An antibody Fv against a halobacterial ArsR family regulator

The starting design is an antibody Fv modelled against an ArsR family transcriptional regulator from Halobacteria. All structures and binding effects described here come from computation rather than experiment.

Target sequence: MSVTRRDVLEELERQSDASTGKRTSVESLADALAADERTVREQLDGLESCALADIDANGRVRITVTGEELLALDLDEMIVVDAEVTDRG

Starting design: VH: EVQLVESGGGLIQPGGSLRLSCAASGLTIRKYVMSWVRQAPGKGLEWVSVIYILGSTHYADSVKGRFTISRDNSKNTLYLQMNSLRAEDTAVYYCARGDHRLESWGQGTLVTVSS VL: DIQMTQSPSSLSASVGDRVTITCQASQDIDSDLNWYQQKPGKAPKLLIYDATALQTGVPSRFSGSGSGTDFTFTISSLQPEDIATYYCQQSFGIPWTFGQGTRLEIK

The two are predicted to dock like this:
Amino acid sequence: MSVTRRDVLEELERQSDASTGKRTSVESLADALAADERTVREQLDGLESCALADIDANGRVRITVTGEELLALDLDEMIVVDAEVTDRG
Amino acid sequence: EVQLVESGGGLIQPGGSLRLSCAASGLTIRKYVMSWVRQAPGKGLEWVSVIYILGSTHYADSVKGRFTISRDNSKNTLYLQMNSLRAEDTAVYYCARGDHRLESWGQGTLVTVSS
Amino acid sequence: DIQMTQSPSSLSASVGDRVTITCQASQDIDSDLNWYQQKPGKAPKLLIYDATALQTGVPSRFSGSGSGTDFTFTISSLQPEDIATYYCQQSFGIPWTFGQGTRLEIK
């Protein structure tokens, strides 16, 4: 089943923390989202390119402060920021 | 290639103010998390402040309330406004890309706070 | 705040020697540790992130290991250009604190 980048970001916020170093895994996110790990990994790569997720060298993930900022705003109105960030990447 | 160039350092008396600038080329300031880090003469490194992509800011406790990080995206420049300067603020100030992992650094600008 | 303690504070070694620097965190920081090199008169340069990952362009003689509270930075065969001060830095949580540094000199 396909999941959106927003679905992954919301679950990442539930499972990780930008300020305390708490991290999660692709497997845990996929389990919670009832989704394929490859699909979740593709969405995480997109989030990382927009600075909304941080993927460490061991493949563990956490939400960034920017990701938390985006979710704290009225999310429907703020998706535009992602396009601007990736345009230069 | 990425270049970060700090300026605005100098000699100032305690209680004074300075504004540091970090002009960027090869990277667009708006797209990245940016930090200031300082190093007192003969001492180690201390993270000072960070500004995130959507504008949240954080500060080390030692400078909170006195220093303000900001940026002007049209000039591709990061700033550090330093008020109520103290002798212990004497340091080389670096700008760098990132927050928890500092990947690109400028060459630094020296701030000396002395009577 | 998480305190980072490096050992030794300084050391001298000969070209070709294996050099080891340690860093201890005041709490469990998982693998969230970076190593920086600062040559005299220059800005710091990131060498290793996430305890073990080599930054792009960094020679393979540099390596890092450890997790939890105890971390090690190793230069497998010291070169003359490795004269520098080395800093560990925890990347676990704000404020991101540095060790006091280890000054490395060539005999």

Binder residues carry H: or L: for the heavy or light chain, and target residues have no prefix. Numbering is sequential along each chain.

CDR-H2 rests on the target helix bearing V65, T66, E69 and L70, while CDR-H3 reaches D54 on a strand. CDR-L1 forms salt bridges with R23 and R60, CDR-L2 lies against D56 and A57, and CDR-L3 meets T20, G21 and R62. Each variant is built on and compared with the reference, the best design so far.

Q: What does L:S91G do in CDR-L3, where the serine's backbone hydrogen-bonds to R62?

A: It ranks higher and becomes the reference. Glycine keeps that bond, and L:I94 gains a backbone hydrogen bond with S19. Added flexibility may let the loop settle against the target.

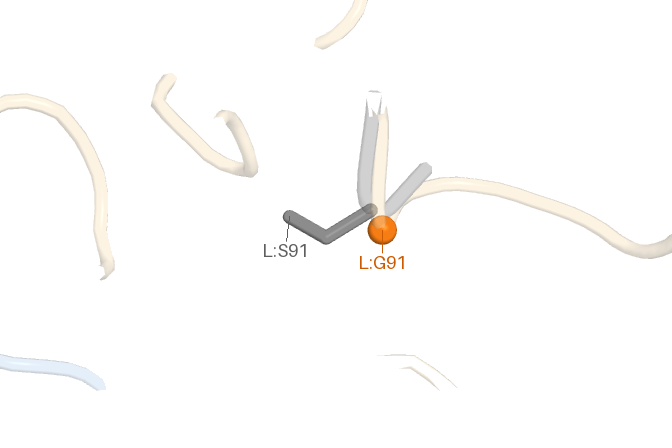
The site of L:S91G, with the old side chain gray and the new residue orange; target residues, blue in close-ups, are too distant to appear here. Each close-up shows one of several predicted models, with close polar atoms joined by dashes; some don't hold up in repeat predictions, and the text doesn't count them.

Q: L:D50 in CDR-L2 packs against D56 and A57 and hydrogen-bonds to the A57 backbone. How does L:D50Y fare?

A: Predicted affinity decreases. Tyrosine bonds to D54 and the I55 backbone and packs on I55 and D56, but gives up A57. H:L54 also trades T66 for L73, suggesting that the bulky ring displaces the binder.

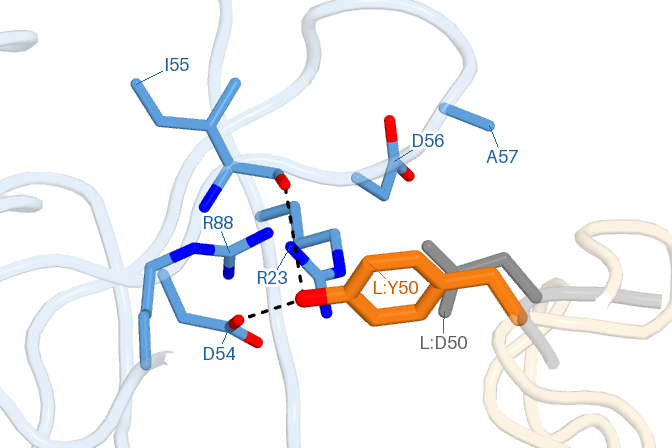
L:D50Y beside target D54, I55, D56 and A57.

Q: L:F92 in CDR-L3 lies on T20 and G21, its backbone bonding to G21 and R62. What about L:F92Y?

A: The ranking is about the same, so the reference stays. Tyrosine keeps these contacts, and its hydroxyl seems to add little.

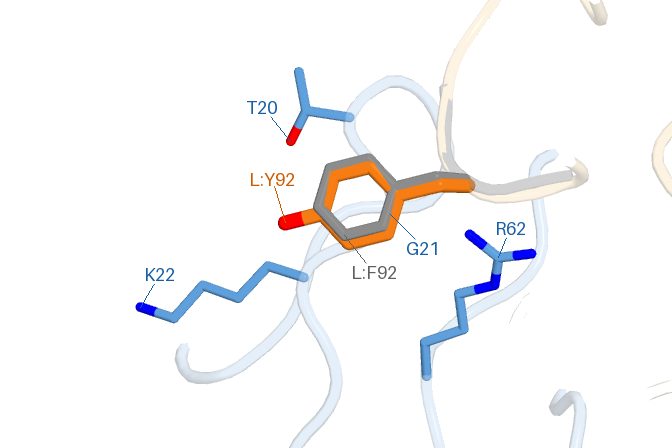
L:F92Y with target T20, G21, K22 and R62.

Q: What follows from L:D30Y, at a CDR-L1 aspartate paired with R60?

A: A predicted loss. Tyrosine finds no stable partner, and both the salt bridge and the L:I94 bond to S19 disappear. Either could contribute.

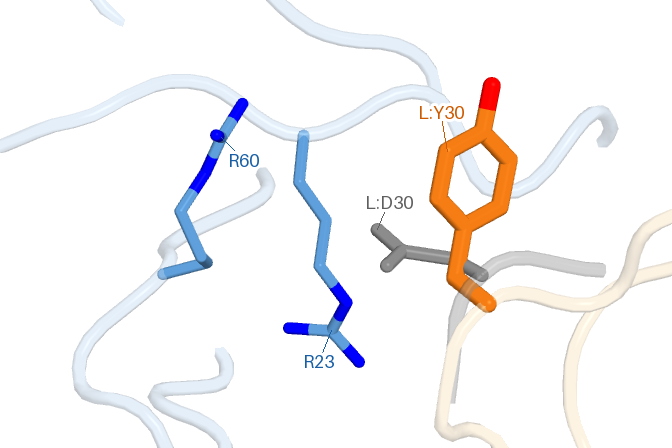
L:D30Y near target R23 and R60.

Q: H:S56 in CDR-H2 packs on E69 and hydrogen-bonds to it through both side chain and backbone. How does H:S56A compare?

A: It is predicted to be harmless, and the reference is unchanged. Alanine retains the packing and backbone bond, so the hydroxyl looks dispensable. The L:D30 bridge to R60 also lapses, hinting that this bridge is not essential.

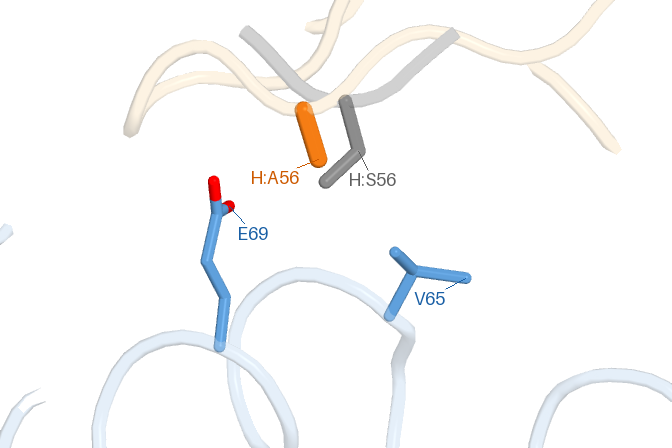
H:S56A beside target V65 and E69.

Q: H:L54 in CDR-H2 packs against T66, E69 and L70, with a backbone bond to E69. What does H:L54N do?

A: It ranks far lower, and no reliable binding arrangement emerges. A smaller, polar amide is probably a poor substitute for leucine against the nonpolar parts of this helix.

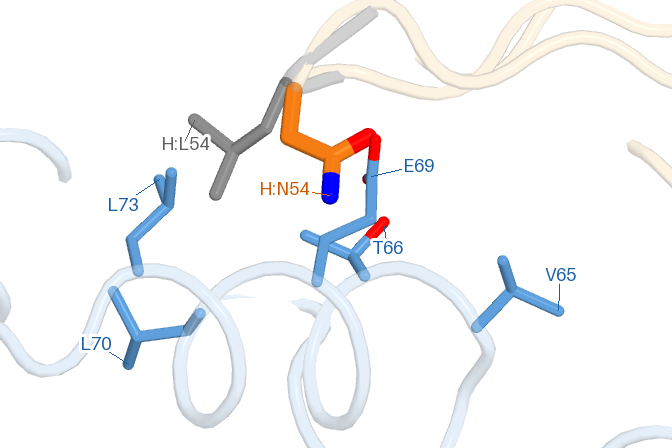
H:L54N laid onto the reference pose, near target T66, E69 and L70.

Q: L:D32 in CDR-L1 forms a salt bridge with R23 but sits near the like-charged D56. What happens with L:D32S?

A: The mutation is predicted to be harmful. Serine only grazes R23, and the binder shifts position. It is probably too short to hold the arginine.

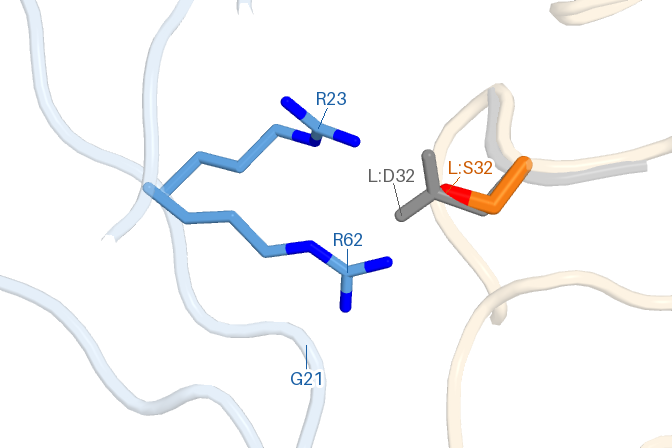
L:D32S with target G21, R23 and R62.

Q: And L:D32Q, at the same aspartate between R23 and D56?

A: Predicted affinity is about level, and the reference stays. Glutamine packs on R23 and hydrogen-bonds to both R23 and D56, although the backbone bonds from H:L54 to E69 and from L:G91 and L:F92 to R62 are lost. Polar reach to R23 may matter more than charge.

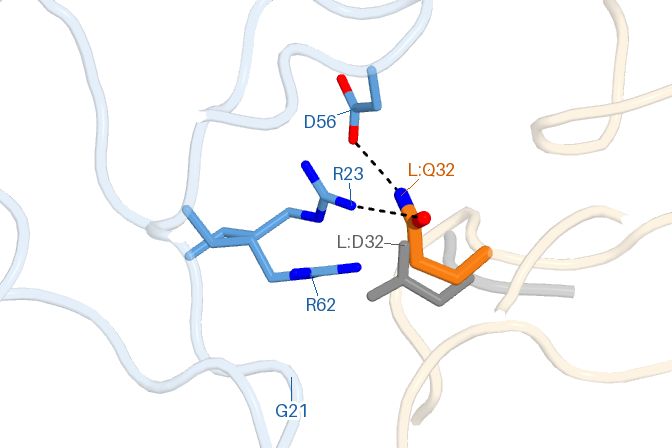
L:D32Q with target R23, D56 and R62.

Q: H:I53 in CDR-H2 touches T66, L:D30 pairs with R60, and L:D50 meets D56 and A57. How does H:I53L/L:D30E/L:D50F fare?

A: The result is a large predicted loss, with no dependable pose. A ring at L:50 was unfavorable before, but the effects of these three mutations cannot be separated.

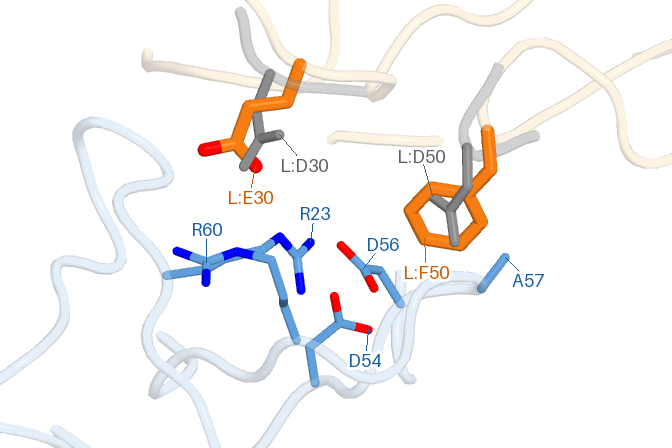
L:D50F and L:D30E near target D54, D56, A57 and R60.

Q: L:S31 in CDR-L1 only brushes N58. What does L:S31R bring?

A: It ranks lower. Arginine makes hardly any contact with N58 either, and the L:I94 bond to S19 is lost. The local contacts offer no clear explanation.

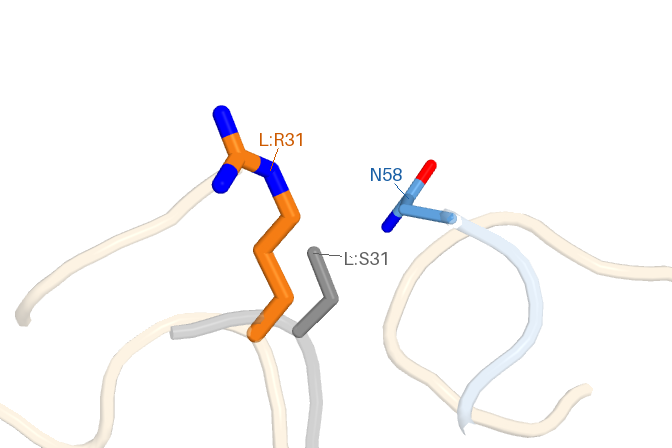
L:S31R near target N58.

Q: What of H:L54I, replacing the leucine on T66, E69 and L70 with its isomer?

A: Predicted affinity decreases sharply, and the complex cannot be modelled with confidence. Isoleucine is similarly hydrophobic but branches nearer the backbone. Together with the asparagine result, this suggests that leucine's shape matters.

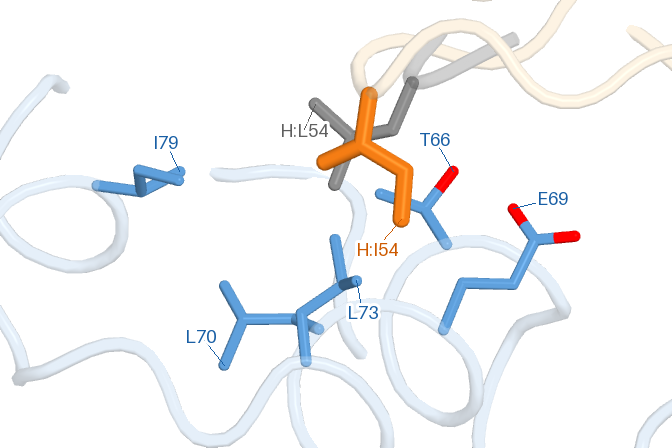
H:L54I with target T66, E69, L70 and L73.

Q: H:S56 bonds to E69, L:S31 grazes N58, and L:F92 covers T20 and G21. What does H:S56A/L:S31I/L:F92Y do?

A: This variant is a predicted gain, and all three mutations enter the reference. Isoleucine packs on D56 and N58, tyrosine adds a hydrogen bond to the T20 backbone, and alanine keeps its packing and backbone bond with E69. The other two were neutral alone, so L:S31I is a plausible contributor, but it is never tested separately.

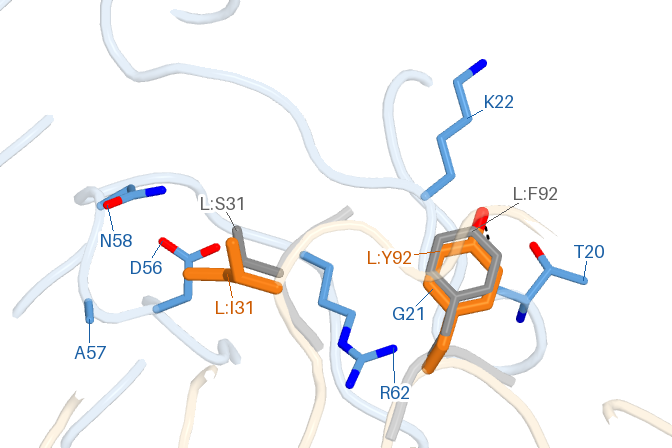
L:F92Y and L:S31I with target T20, G21, D56 and N58.

Q: H:H100 in CDR-H3 began with a hydrogen bond to D54 but now barely reaches D54 or R62. How does H:H100I compare?

A: It is predicted to be helpful and is carried forward. Isoleucine packs on R62, plausibly along the arginine's nonpolar stem. Neighboring H:R101 gains a salt bridge with D54, which may also help, though it comes near the like-charged R23 and R88.

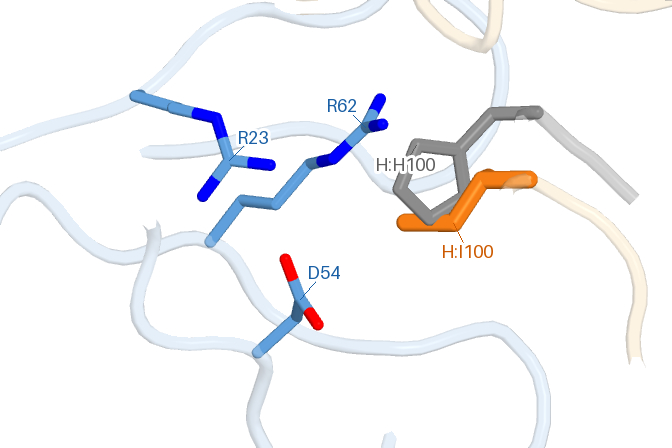
H:H100I among target R23, D54 and R62.

Q: H:A56 packs on and bonds to E69, H:H58 in CDR-H2 has no stable contact, and L:I94 in CDR-L3 packs on and bonds to S19. What comes of H:A56K/H:H58N/L:I94L?

A: The ranking hardly moves, and the reference stands. Lysine keeps alanine's contacts without forming a salt bridge to E69, and asparagine finds no partner. Leucine keeps the backbone bond to S19 but loses the packing.

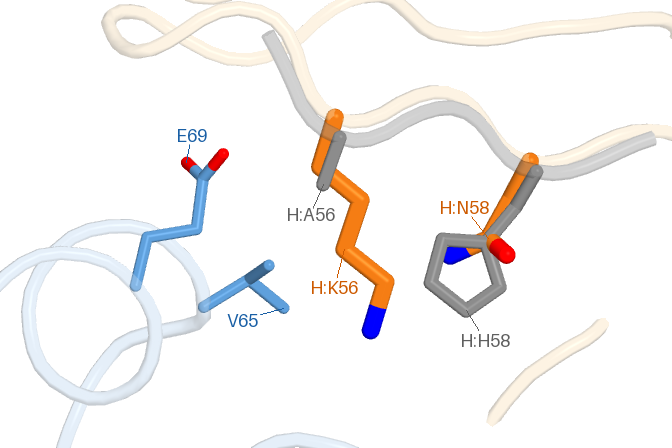
H:A56K and H:H58N, with target V65 and E69.

Q: What does L:I94L do alone, at the isoleucine resting on S19?

A: It is predicted to be harmless but is not adopted. Again the backbone bond survives without the packing, while H:Y32 picks up contact with E84. The backbone may be what counts here.

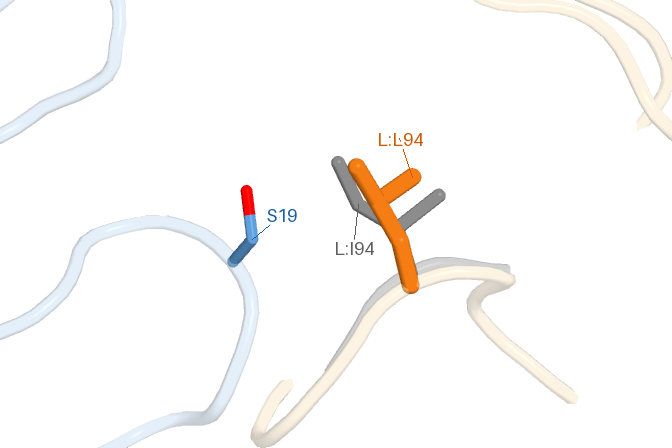
L:I94L beside target S19.

The best design combines H:S56A/H:H100I/L:S31I/L:S91G/L:F92Y. It ranks far higher than the start, and its interface is predicted with confidence.

Final design: VH: EVQLVESGGGLIQPGGSLRLSCAASGLTIRKYVMSWVRQAPGKGLEWVSVIYILGATHYADSVKGRFTISRDNSKNTLYLQMNSLRAEDTAVYYCARGDIRLESWGQGTLVTVSS VL: DIQMTQSPSSLSASVGDRVTITCQASQDIDIDLNWYQQKPGKAPKLLIYDATALQTGVPSRFSGSGSGTDFTFTISSLQPEDIATYYCQQGYGIPWTFGQGTRLEIK

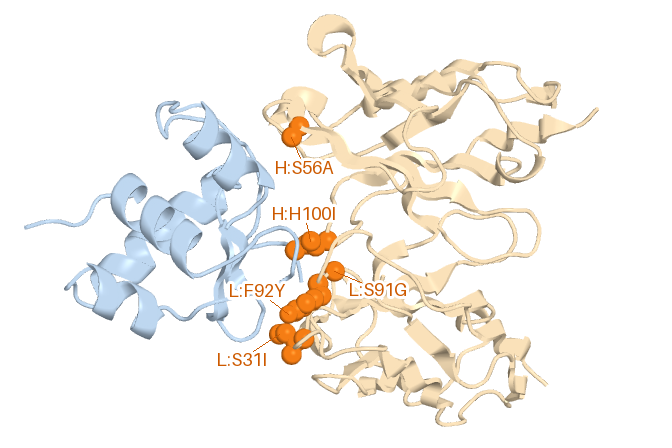
The final complex, with the target pale blue, the binder pale orange and side chains that differ from the start as orange spheres.

On the target's helix, the predictions favor leucine at H:54 against T66, E69 and L70, flanked by H:Y52 on V65 and CDR-H2 backbone bonds to E69. H:56 accepts serine or alanine, and lysine in combination. In CDR-L3 they favor glycine at L:91, an aromatic ring at L:92 over T20 and G21, and backbone bonds to S19, G21 and R62.

Around the charged strands, they favor isoleucine at H:100 on R62, with H:R101 paired to D54 and H:E103 to R88. Aspartates suit L:30 near R60 and L:50 near A57, while L:32 appears to need a polar side chain that reaches R23. Isoleucine at L:31 fits against D56 and N58, though its own contribution is uncertain. The predictions argue against tyrosine at L:30 or L:50, arginine at L:31, serine at L:32 and, most strongly, asparagine or isoleucine at H:54.